Substitutions in a minibinder against a DUF697 domain-containing protein

Target, a DUF697 domain-containing protein from Acidobacteriota (possibly one domain of it): MAETMFKQIRQAITSLNPEEVRAAAERPVHIALIASTSQGYAEMEDFLLPGNISHDKRMEAMNTLHRVGDIGTPHNFDLEIYEEGLPRPEPGFTFNPRDPGRTVSEILIVRDDLGLALARYYPAFRKAVSHHLVKTVSKENALFSLATALPNVLPSAVTLPWALGEFASDTAFLTTNQIRMAFLMAAASDRAVGYRNQKSEIASIIASAFGWRALARELAGKIPFGGGLLPKAAIAYAGTYVVGSSIERYYRIGYGYSRSERKAMFGDAYEKGRRVAGALLEHVKRREGTTVEPRTSA

Starting minibinder, 80 residues: DDLFELFFELYDFARELDEFLKDFLGDDIFDREDYREFIRNFLDRIDDFRRNSDRYSFEDLLDLFEDFRDRLEDFYRRYR

Structure prediction before any mutation:
């Protein structure tokens, strides 16, 4: 019943903390740059701070971006990035001028804790962080759909902001987690975060709950013998992916996707969602296999 | 026949969504005549589709819903 779903969404939303998201994104990230030449420094700086950012944002970022050429070992830096070809100590990263995306990925693998702030301060990280957020939340929503269909299968396999037992319905969890994603996406995009600042995203997400539910029911009706577990999880993945990708595009260029673009994107994301859900289910089967009950040993 | 039920569910969902958004966002957009007309017109469209559900497909339902969602989003982008 729609009334019950909205009551559950209201309850779950009170556990979201947009102020905590703001604080994580507003954390300064001090980056030490190490190079042997002025050109090496300039290449790394031009990558991190492209020329199309506003003057105020450039000046803010320049307070946290430091050249360490003639001074001793940097300390009190969050990251150290070295020109290609220089010896690199263990906690540092090498700038890859022919593949800067690799440098971004390597940093985010090790310092995921800085992702929001890196994306806010340094636009070079924004695409990778936003993409990671969309994928992560899509996977969480797929996992939740699997967990509710297979009770007692995944007691603590995924870190979620809520306990699995807090939600009576998939729809309430998926919707609330998409709102959380919208907060994270705004933070990563250097946009205002919160219920009052993101009314259009929140309204659209809550409205979208009907469409995903209707589609899941339609597909379940077409699969004989109740074999709808993977399709249901794939819909949760794909729906979340379309929402997240649409927000990312809107924040980047000011326009979302057309209906035909969303339909095509949903199709591709559905197939990926099936693979993700299948991998999650396979992981669960392996954990069950390693915890075999002793009562069958004779 | 399942489509008839889905249009009925969409009608109930749209009404409940309107009430929820008013309570949750607490915004003066919900007092605007153009917004109220939008909601009324959408509910009327759902009723028309439901009465003629044998003429429509599940894709038509999704198209109607996507139009509603897009226009709702546009209202909040224009008037916030």
């Amino acid at each position: 019943m729609a009334e019950t779903m909205f009551k559950q969404i209201r309850q779950a939303i009170t556990s979201l903390n947009p102020e905590e998201v703001r604080a994580a994104a507003e954390r300064p990230v001090h980056i030490a740059l190490i190079a042997s030449t002025s050109q090496g420094y300039a290449e790394m700086e031009d990558f991190l701070l492209p020329g199309n950012i506003s003057h105020d944002k450039r000046m803010e970022a320049m307070n946290t971006l430091h050249r360490v050429g003639d001074i001793g070992t940097p300390h009190n830096f969050d990251l150290e990035i070295y020109e290609e070809g220089l010896p690199r100590p263990e906690p540092g990263f090498t700038f890859n001028p022919r593949d800067p995306g690799r440098t971004v990925s390597e940093i985010l693998i090790v310092r995921d804790d800085l992702g929001l702030a890196l994306a806010r301060y340094y636009p070079a990280f924004r695409k990778a962080v936003s993409h990671h957020l969309v994928k992560t939340v899509s996977k969480e929503n797929a996992l939740f759909s699997l967990a509710t269909a297979l009770p007692n299968v995944l007691p603590s396999a995924v870190t979620l902001p809520w306990a699995l037992g807090e939600f009576a319905s998939d729809t309430a969890f998926l919707t609330t987690n998409q709102i959380r994603m919208a907060f994270l996406m705004a933070a990563a995009s250097d946009r205002a975060v919160g219920y009052r600042n993101q009314k259009s995203e929140i309204a659209s997400i809550i409205a979208s709950a009907f469409g995903w539910r209707a589609l899941a029911r339609e597909l379940a009706g077409k699969i004989p013998f109740g074999g709808g577990l993977l399709p249901k999880a794939a819909i949760a993945y794909a729906g979340t992916y379309v929402v997240g990708s649409s927000i990312e595009r809107y924040y980047r260029i000011g326009y979302g996707y057309s209906r035909s673009e969303r339909k095509a994107m949903f199709g591709d994301a559905y197939e990926k969602g099936r693979r993700v859900a299948g991998a999650l289910l396979e992981h669960v089967k392996r954990r069950e296999g390693t915890t075999v009950e002793p009562r069958t040993s004779a | 026949d399942d489509l008839f039920e889905l249009f009925f569910e969409l009608y109930d969902f749209a009404r409940e969504l309107d009430e929820f958004l008013k309570d949750f966002l607490g915004d003066d957009i919900f007092d605007r005549e153009d917004y109220r007309e939008f909601i009324r017109n959408f509910l009327d469209r759902i009723d028309d589709f439901r009465r003629n559900s044998d003429r429509y497909s599940f894709e038509d339902l999704l198209d109607l819903f996507e139009d509603f969602r897009d226009r709702l989003e546009d209202f909040y982008r224009r008037y916030r």

The site was mostly helical. Its centre combined the aromatic target residues F6 and F210 with I206 and the small residues A203, A207 and G211, while the basic target residues R10, K199, R217, R259, R262 and K263 lay around the edge. The binder covered it with helices 1 and 3.

All structures and effects described here came from computational prediction, and real binding may differ. Each variant was compared with the parent, meaning the best design at that point. Residues belong to the binder unless marked as the target's.

The first variant carried D67S in helix 3, where the aspartate had formed a salt bridge with target R259. The substitution was predicted to be neutral, and the parent was kept. Serine only grazed the arginine. The bridge may have been dispensable because binder D70 also paired with target R259.

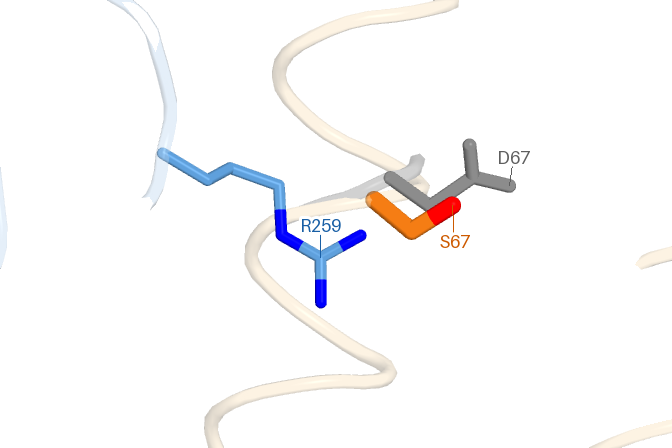
D67S beside target R259, with the old side chain in gray, the new one in orange and the target in blue. Dashes in these pictures mark polar contacts in a single prediction; the text follows the consensus of the predictions, so the two can differ.

R77Y replaced a helix 3 arginine that had rested against target Y250. The predicted effect was strongly negative, and the variant was dropped. Tyrosine still met target Y250 and also reached target S200, so the contacts alone did not explain why the ring fared so badly in this parent.

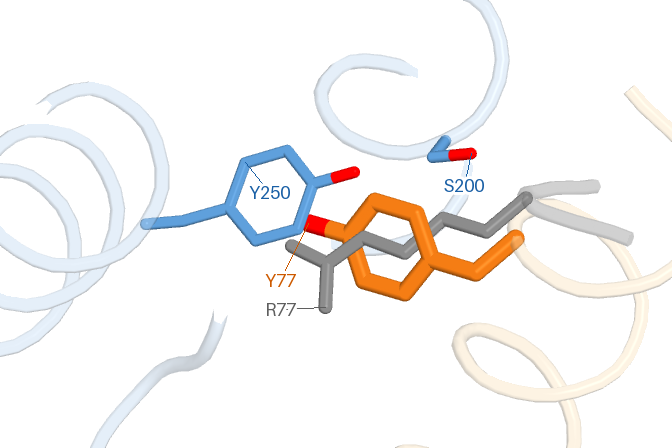
R77Y with target S200 and Y250.

F20Y and D23E were made together in helix 1. F20 had lain against target F6, R10 and I206, while D23 had just brushed target R10. This variant was expected to be a weaker binder and was not kept. Y20 retained the same partners, E23 formed a salt bridge with target R10, and other bridges appeared elsewhere. A hydroxyl in a largely nonpolar patch may have cost more than these gains returned, although neither substitution was tested alone.

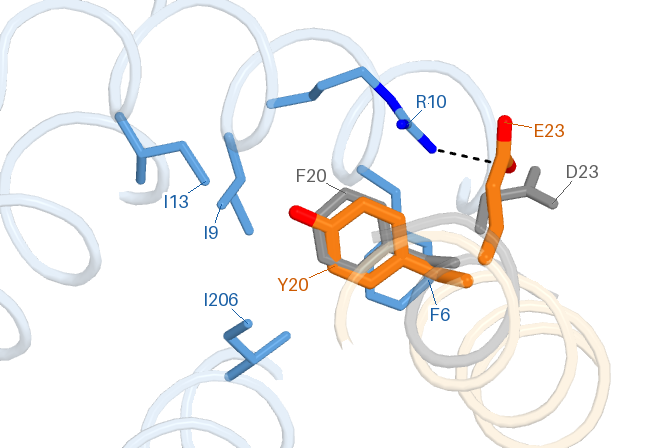
F20Y and D23E among target F6, I9, R10, I13 and I206.

Another variant at the same positions, beside target F6, R10 and I206, combined F20L with D23F. It was predicted to be highly damaging and was discarded. L20 kept those neighbours and F23 lay against target R10 and T14, but binder F13 lost target A207 and binder E16 lost target A2. Helix 1 may have sat differently without the ring at position 20, though F23 could also have been responsible.

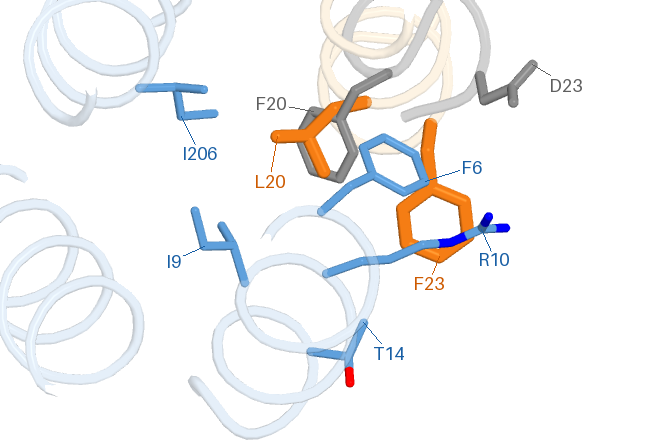
F20L and D23F with target F6, I9, R10, T14 and I206.

L61N and R69I both altered helix 3. L61 had made glancing contact with target F210. R69 had hydrogen-bonded to target S204 and lain along target S208, close to the like charge of target R262. A much weaker binder was expected, so the parent stood. N61 had no steady contact, I69 met target A207 and S208 without the hydrogen bond, and the bridge to target K263 passed from E59 to D63. The lost hydrogen bond and asparagine's poor fit in helices were both plausible causes.

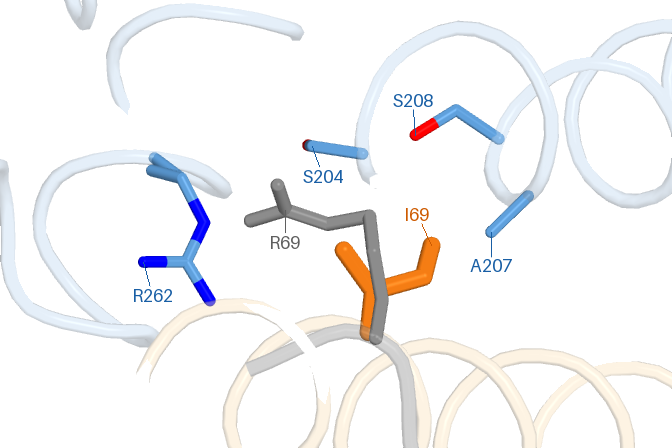
R69I with target S204, A207, S208 and R262.

L10F in helix 1 was paired with Y76F in helix 3. The leucine had touched target F210, and the tyrosine had covered target K199, S200 and A203. The pair was predicted to be beneficial and became the parent. Both new residues kept the old partners. F10 may have offered the target's F210 ring a broader surface, and F76 may have avoided partly burying a hydroxyl, but their contributions could not be separated.

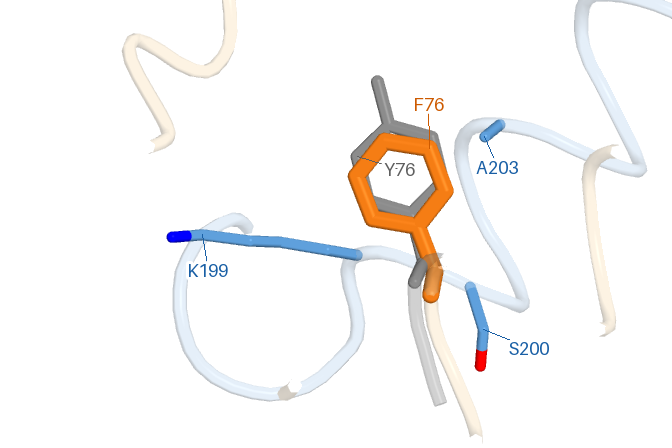
Y76F with target K199, S200 and A203.

E73L exchanged a helix 3 glutamate that had touched and hydrogen-bonded to target S204. It was predicted to be tolerated, without improvement, and was not carried forward. Leucine leaned on target S200 instead. Either the hydrogen bond was worth little or the new contact made up for it.

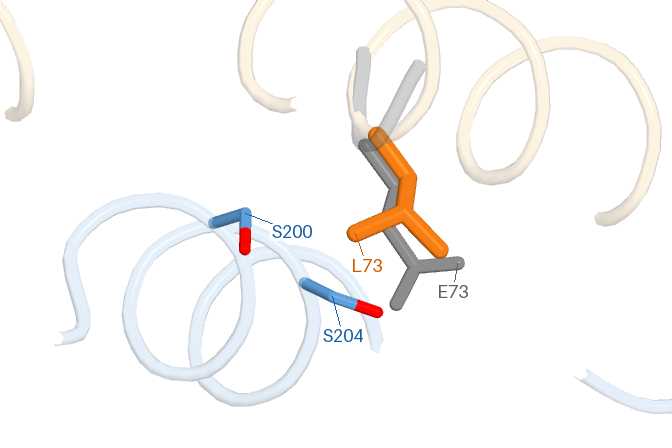
E73L near target S200 and S204.

F10V and F65L changed residues that had both contacted target F210, with F65 of helix 3 also spanning target A207, S208 and G211. The predicted effect was negative, and both phenylalanines stayed. V10 still reached target F210, whereas L65 only skimmed target F210 and G211. Shrinking both side chains probably left this patch less well covered, and valine is also less suited to a helix. The loss could not be assigned to either position.

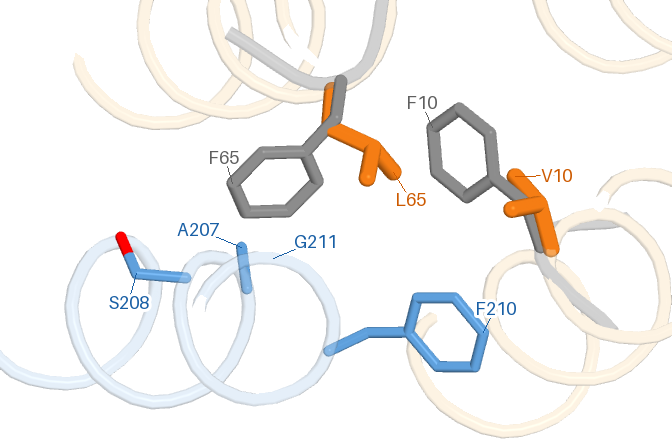
F65L and F10V with target A207, S208, F210 and G211.

L25F lay at the end of helix 1, where leucine had rested on target K199. The variant was expected to be a stronger binder and replaced the parent. Phenylalanine kept that contact and extended to target I202, while binder D27 no longer lay against the lysine but kept its salt bridge. The larger ring apparently reached nonpolar surface that leucine had left uncovered.

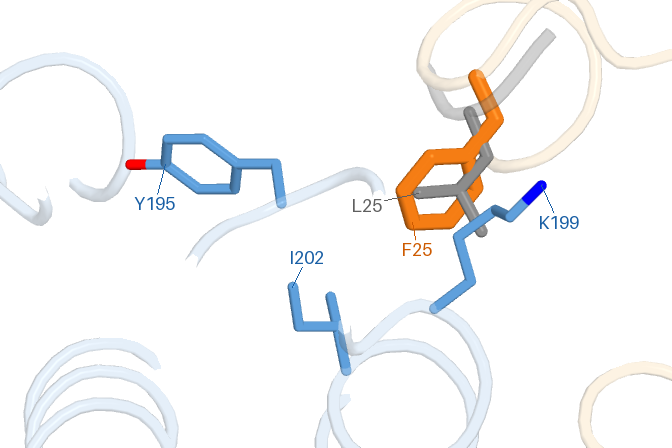
L25F with target Y195, K199 and I202.

R80D reversed the side-chain charge of the binder's C-terminal residue, whose backbone had hydrogen-bonded to target K199. Predicted binding was essentially unchanged, and R80 was retained. Aspartate lay against the lysine with neither that hydrogen bond nor a salt bridge. A chain end is often mobile and exposed, which may explain why its charge mattered little.

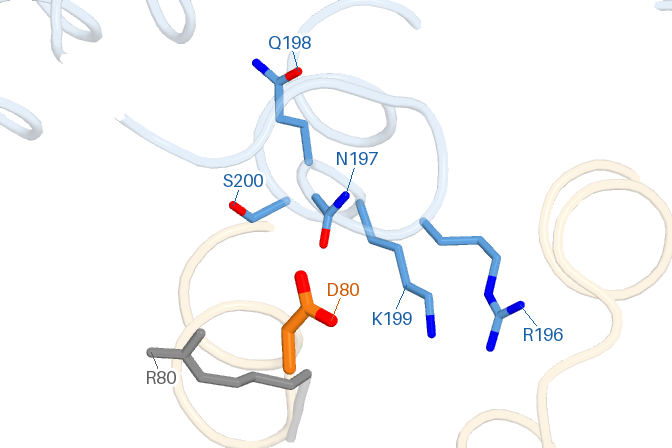
R80D beside target R196, N197, Q198, K199 and S200.

E73Q put an amide in place of the carboxylate that had hydrogen-bonded to target S204. This was predicted to be neutral, leaving the parent as it was. Glutamine preserved both the contact and the hydrogen bond. Together with E73L, it suggested that position 73 needed neither a charge nor that particular bond.

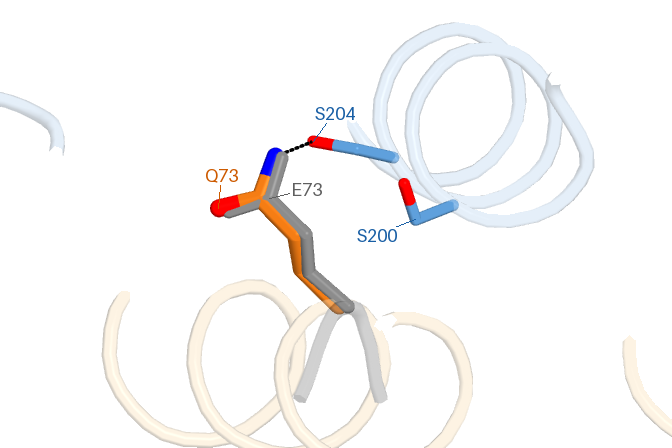
E73Q with target S200 and S204.

L61F enlarged the helix 3 residue that had lightly touched target F210. The predicted effect was negligible, and the leucine stayed. The ring settled against target F210 and A214, and binder E9 also gained contact with target F210. The extra packing may have added little because F10, F13 and F65 already covered that target ring.

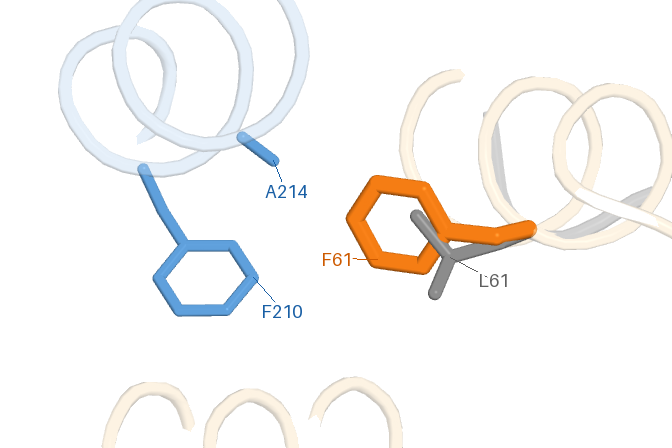
L61F with target F210 and A214.

E19W changed a helix 1 glutamate that had no stable contact with the target. Tryptophan was predicted to be tolerated but offered no advantage and was not adopted. It found no lasting partner either, although binder F24 gained a contact with target T14. Position 19 probably faced mostly toward solvent.

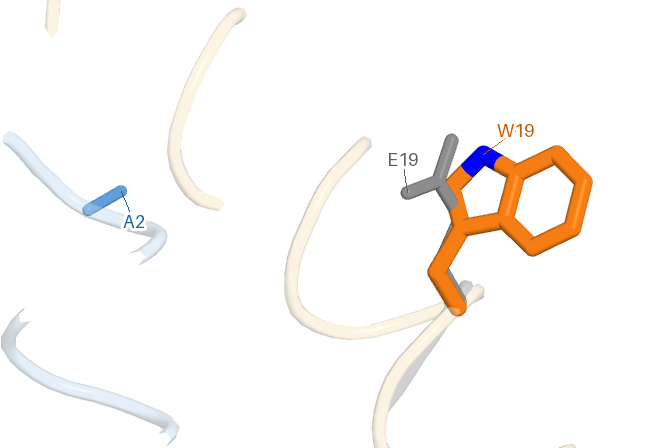
E19W with target A2.

E9M and F65K were introduced together. E9 in helix 1 had formed a salt bridge with target R217, and F65 had covered target A207, S208, F210 and G211. The combination was predicted to be neutral and was not kept. M9 traded the bridge for contact with target F210, and K65 touched only target G211. Meanwhile L61 closed on target F210, and F68 and R69 on target A207. These contacts may have compensated for the missing ring, which was evidently replaceable in this setting.

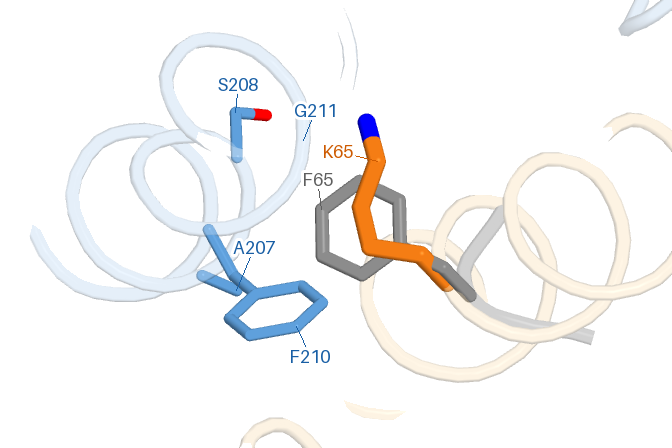
F65K with target A207, S208, F210 and G211.

L17S and F58L affected both contact helices. L17 had sat among target F6, I206 and A207, and F58 had lain over target A214, L215 and E218. The pair was predicted to be severely deleterious and was rejected. Of those partners, S17 kept only target F6, and L58 only target E218. Lost hydrophobic packing was the likely cause, with a small polar residue now at the centre of the interface, but each substitution's share was unknown.

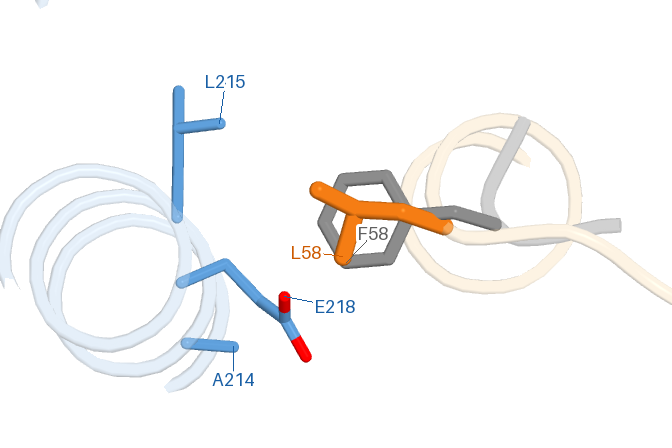
F58L with target A214, L215 and E218.

L62M was combined with R77Y in helix 3. L62 had scarcely reached target G211, and R77 had rested on target Y250. The variant was expected to bind about as well as the parent, which remained in place. M62 made fuller contact with target G211, and Y77 again met target S200 and Y250. The earlier penalty for R77Y therefore seemed to depend on context. M62 might have offset it, or the substitutions acquired since, including the adjacent Y76F, might have eased it.

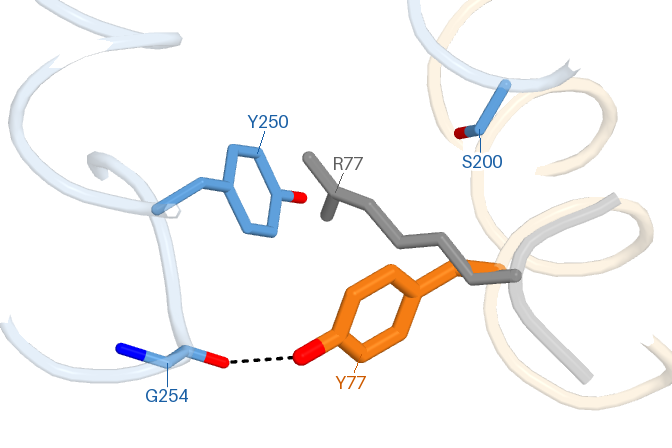
R77Y with target S200, Y250 and G254.

F25P replaced the ring at the end of helix 1 that had contacted target K199 and I202. The predicted effect was large and negative, and F25 was retained. Proline made only faint contact with target R196 and K199, and E9, F13 and F20 picked up new contacts. Besides giving up the ring's packing, proline lacks a backbone amide hydrogen and may have distorted the end of the helix.

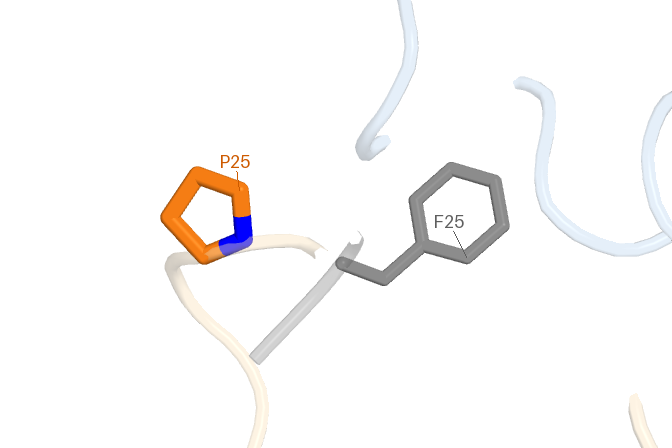
F25P, with the parent binder superimposed on the variant's pose.

The best design overall carried L10F, L25F and Y76F. It was expected to be a stronger binder than the starting design, and its interface was predicted with confidence.

Final sequence: DDLFELFFEFYDFARELDEFLKDFFGDDIFDREDYREFIRNFLDRIDDFRRNSDRYSFEDLLDLFEDFRDRLEDFFRRYR

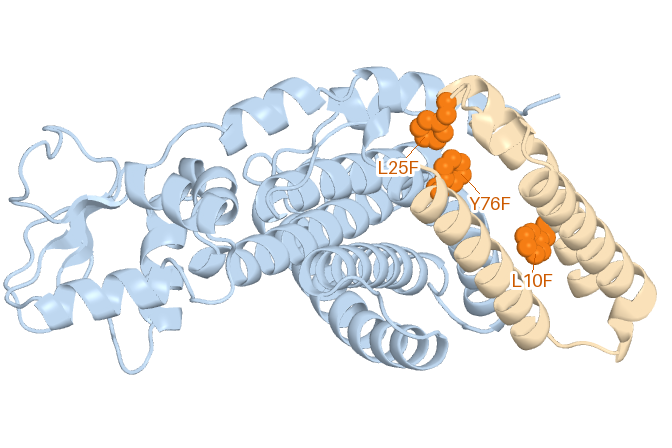
The final complex, with the target in pale blue, the binder in pale orange and the side chains of L10F, L25F and Y76F as orange spheres.

The predictions favored a binder with a broad hydrophobic face rich in phenylalanine. On helix 1, F10, F13, L17 and F20 covered the patch around target F6, I206 and F210, while F25 reached target K199 and I202 and gave the only gain traced to a single substitution. On helix 3, F58 covered target A214 and L215, F65 lay over target A207 and G211, and F76 met target K199, S200 and A203. Large nonpolar side chains suited these positions, although F65 could be replaced when other residues filled in, and extra rings at 19 or 61 brought nothing.

Acidic residues faced the target's basic edge, but the polar positions 67, 73 and 80 accepted changes with little predicted effect, and added salt bridges did not rescue the variants that replaced F20. The predictions argued against proline at 25 and made tyrosine at 77 a context-dependent risk. On the evidence of paired substitutions only, they also favored keeping F20, and avoiding smaller residues at 17 and 58 or at 10 and 65, as well as a polar residue at 61 combined with the loss of R69.